Target, a RelE/ParE family toxin of a type II toxin-antitoxin system from Chryseobacterium: MKSAVNMLIEITEKAEQDLEKIDEYLLNRWNNKVLINFYDQLESVLENIASGKIVYQSFENSDYSKVLISKHNTLVYHKSLEKITILRIINNFQSEEKKKL

Starting binder, a nanobody (VHH): QVQLVESGGGLVQAGGSLRLSCAASERIGFGYGVGWFRQAPGKEREFVAAIRWKSGRTDYADSVKGRFTISRDNNKNTISLQMNSLKPEDTAVYYCAAQNGYSTDYDPELFGHWGQGTQVTVSS

Computed backbone of the complex, before any changes:
């Protein structure tokens, strides 16, 4: 009954930088399988957001939302009618200064 | 702009196999689906298979599940389609295509980059 939801993904320059750092860290400290798994988790979260299956939480009382990708990373995003904008992908254990938008 | 070039098409007897390749001119970004569509004469272009570049997740049209396998080689910036147990109804021009961004739908209108196509002909 439900048709596939066509949801476009946009990513900010800052979020691209976040992903580049994650790529480097996971490949240097771990391996390619860990990196693939991270992206599998991220894509699962995006699919859940697109379908409406995720309960949204406000990010720091803003109009933006947050959701865990894993125990180590949180996705900060904004969802409109047909688009999800990835604003940040933050490390849950880094200082609050690095977590700012 | 990404350029996509297909290769590996040809004539094969029913029950046979072919392997298609698609080379991309530059790195495929996060979230983009890259894959294959096909078009037989007089028919609309239809989805065959796709792969997510970073996660490696795959998706297949029902008509090819179990017979076709899509794979990627990040080092060579290529994707491949292994086609086994070919049937005459698989005869078509096969196109490599890439999405402009993440989409859960494989409607051809959501793909912004297309190859020139390679002919696959399966004889009975």
């Amino acid at each position: 009954m439900k048709s596939a939801v066509n949801m476009l993904i946009e990513i900010t320059e800052k979020a691209e930088q976040d992903l580049e750092k994650i790529d480097e860290y996971l490949l240097n400290r771990w391996n390619n399988k860990v990196l693939i798994n991270f992206y599998d988790q991220l894509e699962s979260v995006l699919e859940n957001i697109a379908s409406g299956k995720i309960v949204y939480q406000s990010f720091e009382n803003s109009d933006y939302s947050k959701v865990l990708i894993s125990k180590h990373n949180t996705l900060v995003y904004h969802k409109s009618l047909e688009k999800i904008t990835i604003l940040r992908i933050i490390n849950n254990f880094q200082s609050e200064e690095k977590k700012k938008l | 702009q990404v350029q996509l070039v297909e290769s590996g098409g040809g004539l094969v007897q029913a029950g046979g196999s072919l392997r298609l390749s698609c080379a991309a001119s530059e790195r495929i970004g996060f979230g983009y689906g890259v894959g294959w569509f096909r078009q037989a004469p007089g028919k609309e272009r239809e989805f065959v298979a796709a792969i997510r570049w970073k996660s490696g997740r795959t998706d297949y049209a029902d008509s090819v599940k179990g017979r076709f396998t899509i794979s990627r080689d990040n080092n060579k910036n290529t994707i491949s389609l292994q086609m086994n147990s070919l049937k005459p109804e698989d005869t078509a021009v096969y196109y490599c295509a890439a999405q402009n961004g993440y989409s859960t739908d494989y409607d051809p209108e959501l793909f912004g980059h297309w190859g020139q196509g390679t002919q696959v002909t399966v004889s009975s």

The site has a helical part and a strand part. On the target's helices, a hydrophobic patch around Leu19, Tyr39, Leu42 and Leu46 lies beside the acidic Asp23, Asp40, Glu43 and Glu47. The binder's CDR1 loop places Phe30 in the patch, while CDR2 meets the acids with Arg52, Lys54, Ser55 and Arg57. CDR3 reaches the target's N-terminal strand, which includes Asn6 through Ile9, and the loop just before it.

Residues are numbered sequentially along each chain, without an antibody numbering scheme. All structures and outcomes here are computed predictions, and none has been checked by experiment. Each design is made from, and compared with, the best one so far, called the baseline.

## Design 1: N100Q

Binder Asn100, in CDR3, has no stable contact with the target. With glutamine there, the design ranks better and becomes the baseline. Gln100 grazes target Leu8, Ile9 and Ile11, so its extra methylene may help it reach the strand, although such light contacts explain little.

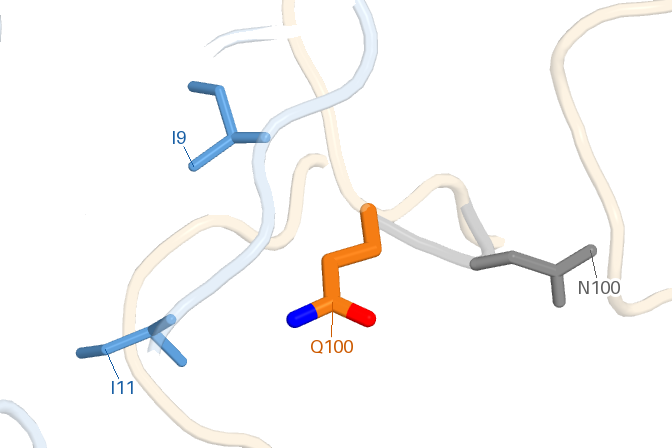
N100Q, with the old side chain in gray, the new one in orange, and target Ile9 and Ile11 in blue. In every panel, a dashed line is a polar contact in that particular model; the discussion ignores those that don't recur across predictions.

## Design 2: K54Y

In CDR2, Lys54 forms a salt bridge with target Asp23 and rests against Tyr39. The modelled interaction gets weaker with tyrosine, and the change is dropped. Tyr54 still meets Tyr39, but a neutral ring cannot replace the charge pair, which probably accounts for the loss.

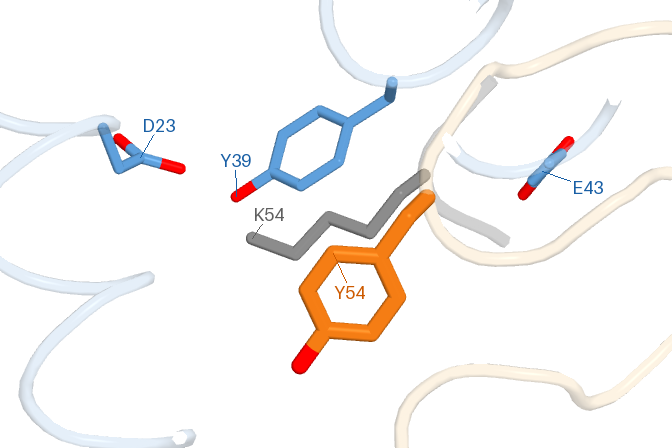
K54Y beside target Asp23, Tyr39 and Glu43.

## Design 3: R52Y

Arg52, also in CDR2, lies against target Glu43 and pairs with its charge. The tyrosine design is far less likely to bind, by the model, so arginine stays. No reliable pose emerges, leaving the lost salt bridge as a plausible but unconfirmed cause.

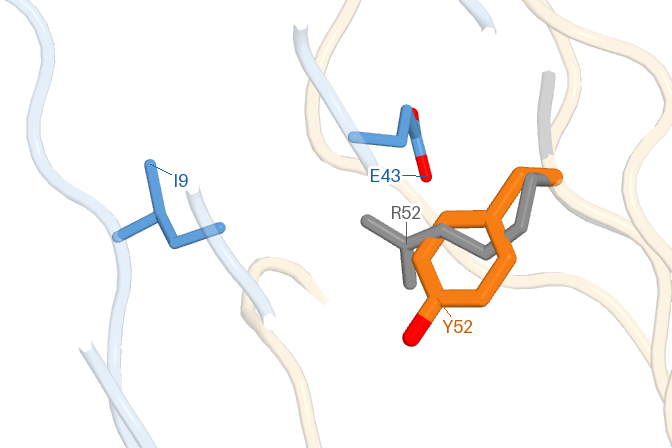
R52Y with target Ile9 and Glu43.

## Design 4: F30Y

This change adds a hydroxyl to binder Phe30, which nestles among target Leu19, Tyr39, Leu42, Glu43, Leu46 and Ile86. The result is inferior by the score and is set aside. Tyr30 lies against target Ile9 and Ile11 instead, suggesting that the largely nonpolar patch accommodates a hydroxyl poorly.

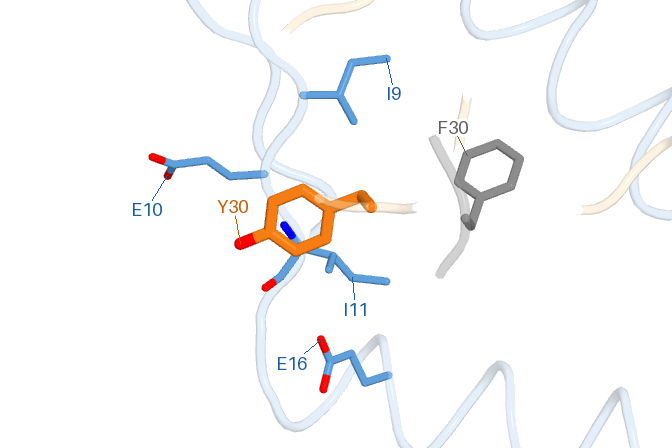
F30Y near target Ile9, Glu10, Ile11 and Glu16, with the old binder overlaid on the new pose.

## Design 5: Q100G + G101R

Both CDR3 residues brush the target strand, Gln100 at Leu8, Ile9 and Ile11, and Gly101 at Met7, Leu8 and Ile9. The pair of changes ranks worse and is not kept. Arg101 leans on target Leu8, Gly100 has no lasting contact, and binder Thr104 loses its backbone hydrogen bond with target Val5. The loop may fit the strand less well, but neither change can be blamed alone.

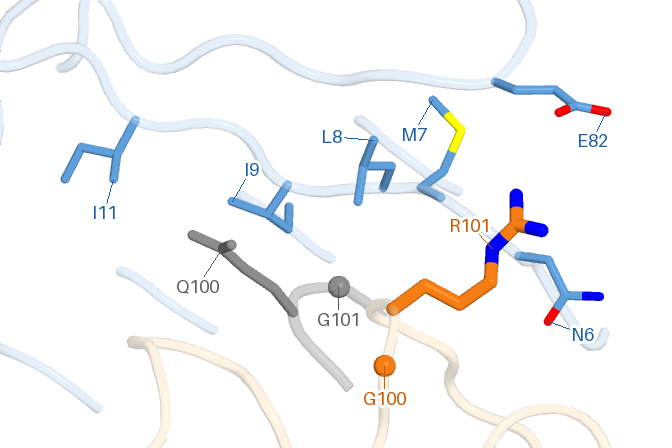
Q100G + G101R along target Asn6, Met7, Leu8, Ile9 and Ile11.

## Design 6: S103N + D105V

Further along CDR3, Ser103 hydrogen-bonds to target Asn6, and Asp105 sits against target Ala4. The design ranks about the same, and the baseline stands. Asn103 only skims Val5 and Asn6, Val105 keeps the Ala4 contact, and binder Phe30 gains contact with target Ile11. Losses and gains may cancel.

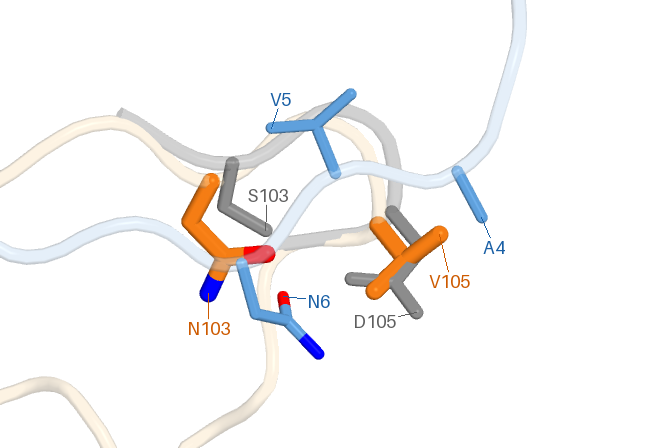
S103N + D105V beside target Ala4, Val5 and Asn6.

## Design 7: G101E

Binder Gly101, in faint contact with target Met7, Leu8 and Ile9, now changes alone. Glutamate makes the modelled interaction weaker, so glycine remains. Glu101 does pack against Leu8, but the loop may need glycine's small size or backbone freedom more than that contact.

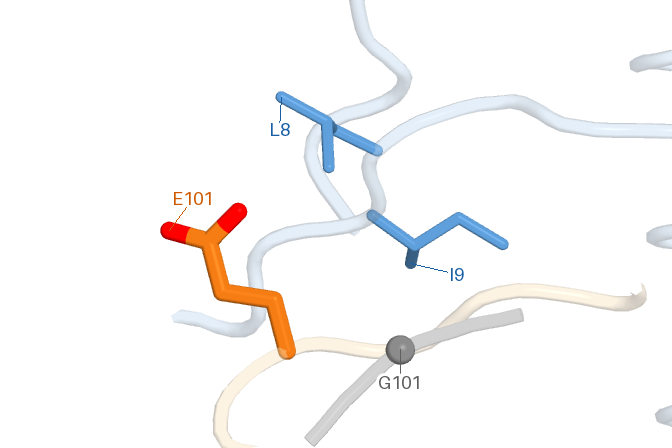
G101E near target Leu8 and Ile9, with the old binder overlaid on the new pose.

## Design 8: Q99T + Y102I

In CDR3, Gln99 makes no persistent target contact. Tyr102 touches target Val5 and Glu47 and shares a backbone hydrogen bond with Met7. This design is superior by the score, and both changes enter the baseline.

Ile102 keeps the backbone bond and packs against target Ile9, Leu46 and Glu47, while binder Leu110 gains contact with target Leu8. A branched aliphatic side chain seems to suit the surface between strand and helix. Thr99 still has no regular contact, but its contribution cannot be separated out.

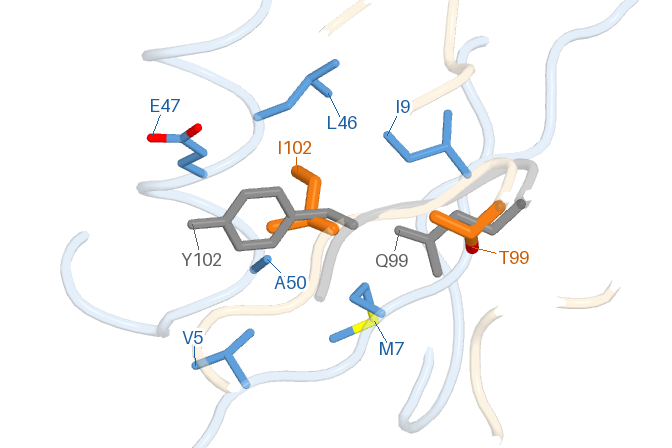
Q99T + Y102I with target Val5, Met7, Ile9, Leu46 and Glu47.

## Design 9: S55H

Ser55 in CDR2 fits against target Tyr39 and Asp40 and hydrogen-bonds to Glu43. Histidine ranks far worse and is discarded. The binder shifts, bringing His55 against target Leu35 and Tyr39. Binder Trp53 picks up target Tyr39 and Leu42, while Phe30 loses both, along with Leu46. The ring is probably too bulky for the space serine occupies.

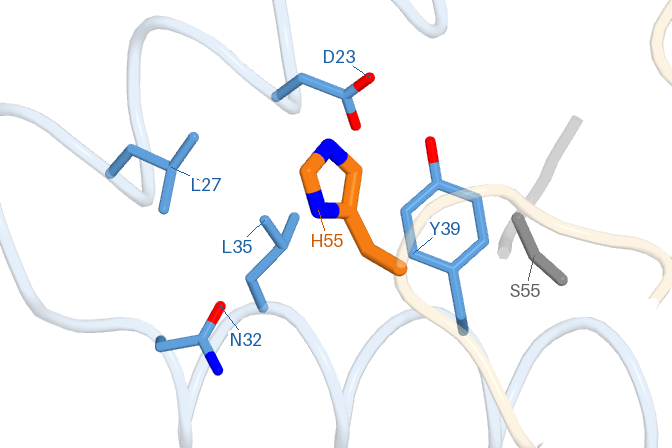
S55H near target Asp23, Leu35 and Tyr39, with the old binder overlaid on the new pose.

## Design 10: T104S

Thr104 in CDR3 touches target Val5 and hydrogen-bonds to its backbone through both main chain and side chain. With serine, the modelled interaction is essentially unchanged, and the baseline keeps threonine. Ser104 makes the same contacts, so the methyl group appears dispensable, although binder Asp105 loses a hydrogen bond to target Asn6.

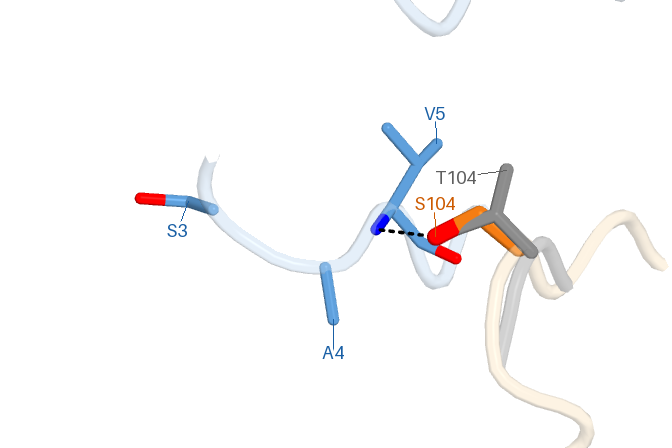
T104S beside target Ser3, Ala4 and Val5.

## Design 11: D105S

In the present baseline, binder Asp105 rests on target Ala4 and hydrogen-bonds to Asn6. Serine leaves the design less likely to bind, by the model, and is not adopted. It only brushes those residues, perhaps because it is too short to engage them.

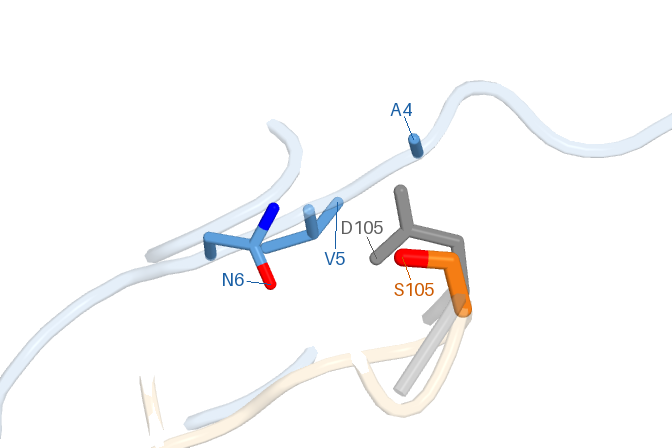
D105S with target Ala4, Val5 and Asn6.

## Design 12: K54Y + D105S

This design replaces both binder Lys54, which contacts target Asp23 and Tyr39, and binder Asp105, which contacts target Ala4 and Asn6. It is far inferior by the score, and the baseline holds. Tyr54 keeps only the Tyr39 contact, while Ser105 now hydrogen-bonds to Asn6 but lacks the Ala4 packing. Each change has been unfavorable alone, so their costs probably add.

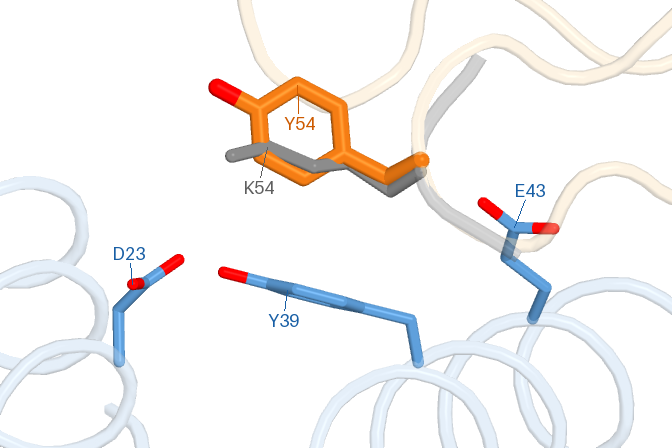
The K54Y change of this pair, with target Asp23, Tyr39 and Glu43.

## Design 13: K54Y

Binder Lys54, the partner of target Asp23 and Tyr39, is replaced alone, now in a baseline carrying Thr99 and Ile102. The design ranks worse, and lysine is retained. Tyr54 touches Tyr39 without the salt bridge, and binder Phe30 loses target Leu19 and Tyr39. New interactions, from binder Tyr32 to target Glu47 and binder Arg52 to target Glu43, apparently fail to compensate.

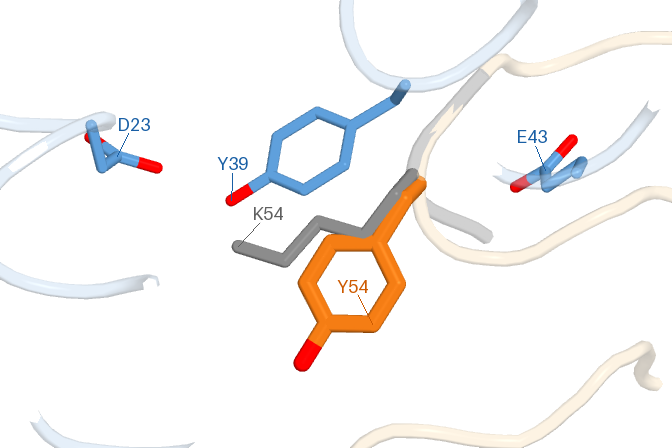
K54Y alone, with target Asp23, Tyr39 and Glu43.

## Design 14: D105E

Here binder Asp105, which meets target Ala4 and Asn6, is lengthened without altering its charge. The modelled interaction gets weaker, so aspartate stays. Glu105 retains the Ala4 contact but loses the hydrogen bond to Asn6, while binder Arg52 gains a salt bridge with target Glu47. Charge alone seems insufficient at position 105, where length also appears to matter.

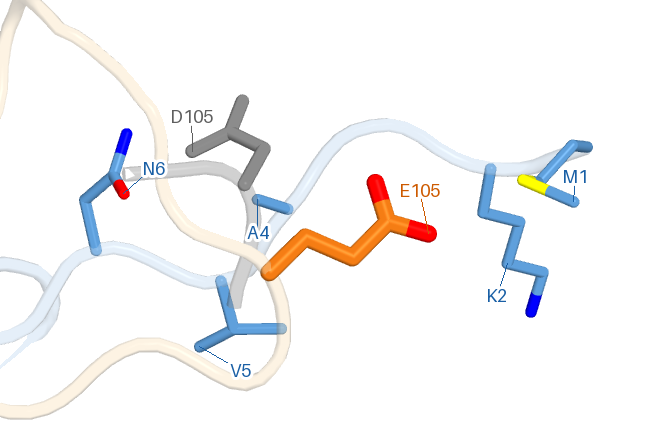
D105E near target Met1, Lys2, Ala4, Val5 and Asn6.

## Design 15: S55Q + I102T

Binder Ser55 contacts target Tyr39, Asp40 and Glu43, while binder Ile102 packs against target Ile9, Leu46 and Glu47 and bonds to the Met7 backbone. By the model, the double change is far less likely to bind, and it is dropped.

The pose moves. Gln55 meets target Leu35, and Thr102 keeps its backbone bond while touching target Met7, Ile9 and Ala50. Despite gains elsewhere, including a salt bridge from binder Arg27 to target Glu16, the binder's Phe30, Arg52 and Lys54 each lose packing against the helices. The resemblance to S55H suggests crowding at position 55, though I102T may also contribute.

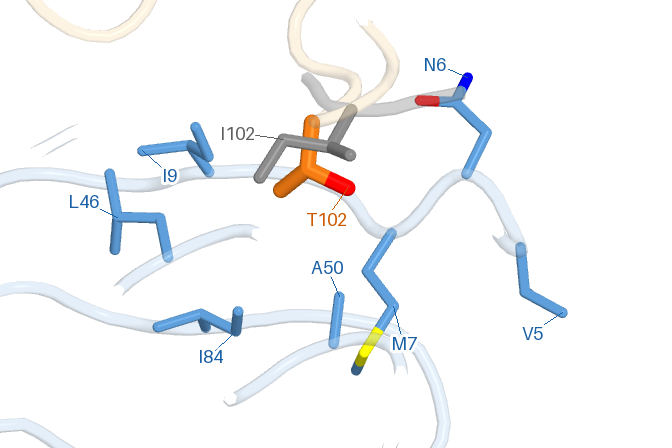
The I102T change of this pair, with target Met7, Ile9, Leu46 and Ala50.

## Design 16: K54W + G101F

Aromatic residues replace binder Lys54, which pairs with target Asp23 and touches Tyr39, and binder Gly101, which skims target Met7 through Ile9. The design is inferior by the score and is not carried forward.

In a shifted pose, Trp54 lies against target Leu19, Tyr39, Leu42 and Glu43, and Phe101 covers target Asn6 through Leu8. Binder Phe30 loses Leu19 and Tyr39, and binder Thr104 loses its backbone pairing with target Val5. Tryptophan may be competing with Phe30 for the patch, but the two changes are not separated here.

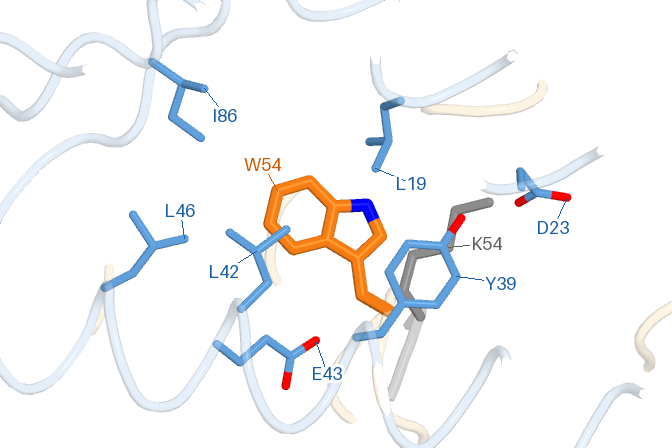
The K54W change of this pair, with target Leu19, Asp23, Tyr39, Leu42 and Glu43.

## Design 17: Y32W

Tyr32 in CDR1 has no consistent contact with the target. Tryptophan makes the modelled interaction stronger and joins the baseline. Trp32 has no such contact either, yet binder Phe30 gains target Ile11, Arg52 forms a salt bridge with target Glu43, and Gln100 packs against target Ile9. The effect is presumably indirect, with the larger ring perhaps supporting the neighboring loops.

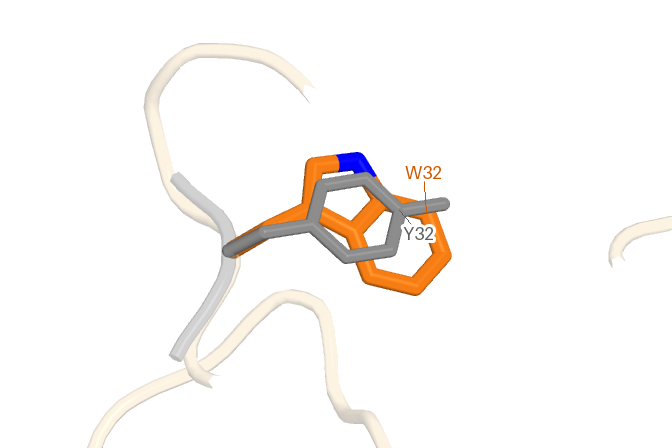
Y32W, with no target residue near enough to be drawn.

## Design 18: F30V + S103D

Binder Phe30 now spans target Ile11, Leu19, Tyr39, Leu42, Glu43, Leu46 and Ile86, and binder Ser103 hydrogen-bonds to target Asn6. The design ranks far worse, leaving the baseline as it is. Val30 reaches only Leu19 and Tyr39, and Asp103 merely grazes target Val5 and Asn6. Among other CDR3 rearrangements, Ile102 loses Leu46 and Asp105 loses its bond to Asn6. An underfilled patch and lost hydrogen bonds may both contribute.

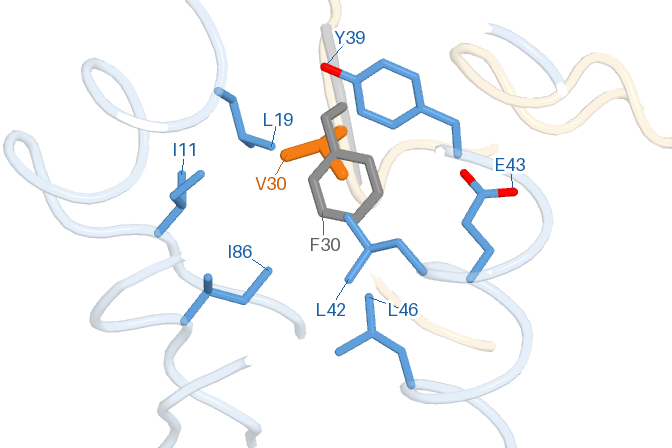
The F30V change of this pair, with target Leu19, Tyr39, Leu42, Leu46 and Ile86.

## Design 19: R52P

Proline replaces binder Arg52, which packs against target Glu43 and forms a salt bridge with it. The modelled interaction gets much weaker, and the change is rejected. Pro52 makes no stable contact, binder Trp53 settles against target Ile9, Glu43 and Leu46, and binder Gln100 loses its packing against Ile9. As with tyrosine, the missing positive charge is a likely cause, and proline may also distort CDR2.

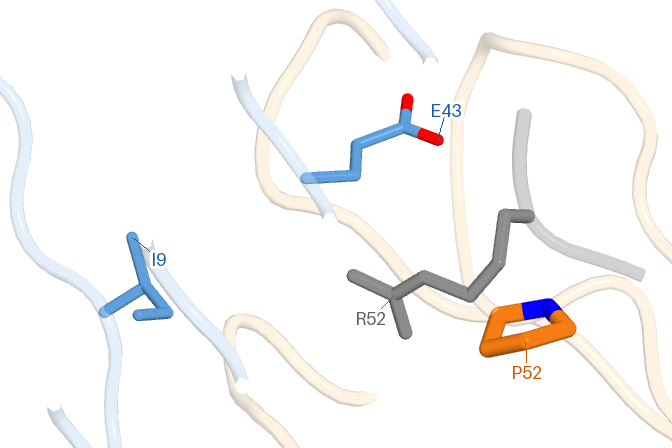
R52P with target Ile9 and Glu43.

## The final design

The best overall is design 17, which carries N100Q + Q99T + Y102I + Y32W. It ranks far better than the starting nanobody, and its interface is predicted with confidence.

Final sequence: QVQLVESGGGLVQAGGSLRLSCAASERIGFGWGVGWFRQAPGKEREFVAAIRWKSGRTDYADSVKGRFTISRDNNKNTISLQMNSLKPEDTAVYYCAATQGISTDYDPELFGHWGQGTQVTVSS

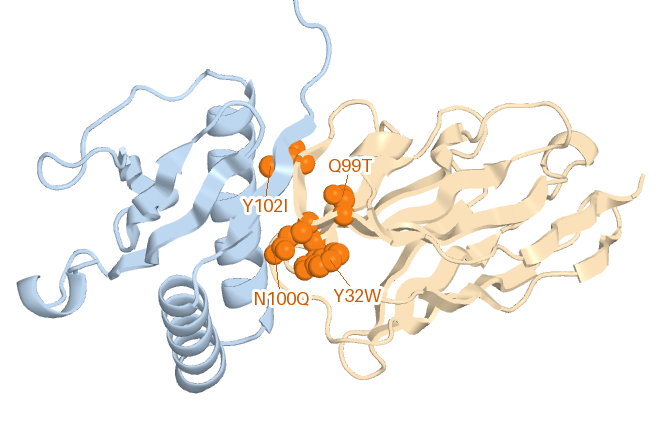
The final complex, with the target in pale blue, the binder in pale orange, and side chains that differ from the start as orange spheres.

On the target's helices, the predictions favor a nonpolar ring flanked by positive charges. Phenylalanine at binder position 30 fills the hydrophobic patch. Arg52 pairs with target Glu43, Lys54 with target Asp23, and Arg57, which is never varied, with target Asp40 and Glu47. Among these, position 55 does best with a small hydrogen-bonding serine.

Along the target's strand and preceding loop, they favor backbone pairing by CDR3, with Gln100, Ile102 and Thr104 bonded to target Ile9, Met7 and Val5, respectively. The preferred loop has glutamine at 100, glycine at 101, a branched hydrophobic residue at 102 (tested together with Thr99), and threonine or serine at 104. Binder Ser103 and Asp105 both hydrogen-bond to target Asn6. Behind the interface, tryptophan at binder position 32 appears to help indirectly.

The predictions disfavor removing the CDR2 charges, enlarging binder positions 55 or 101, placing serine or glutamate at 105, and making position 30 more polar or, probably, smaller. New contacts from a bulky side chain bring no predicted benefit here when they displace Phe30 or loosen the CDR3 backbone pairing.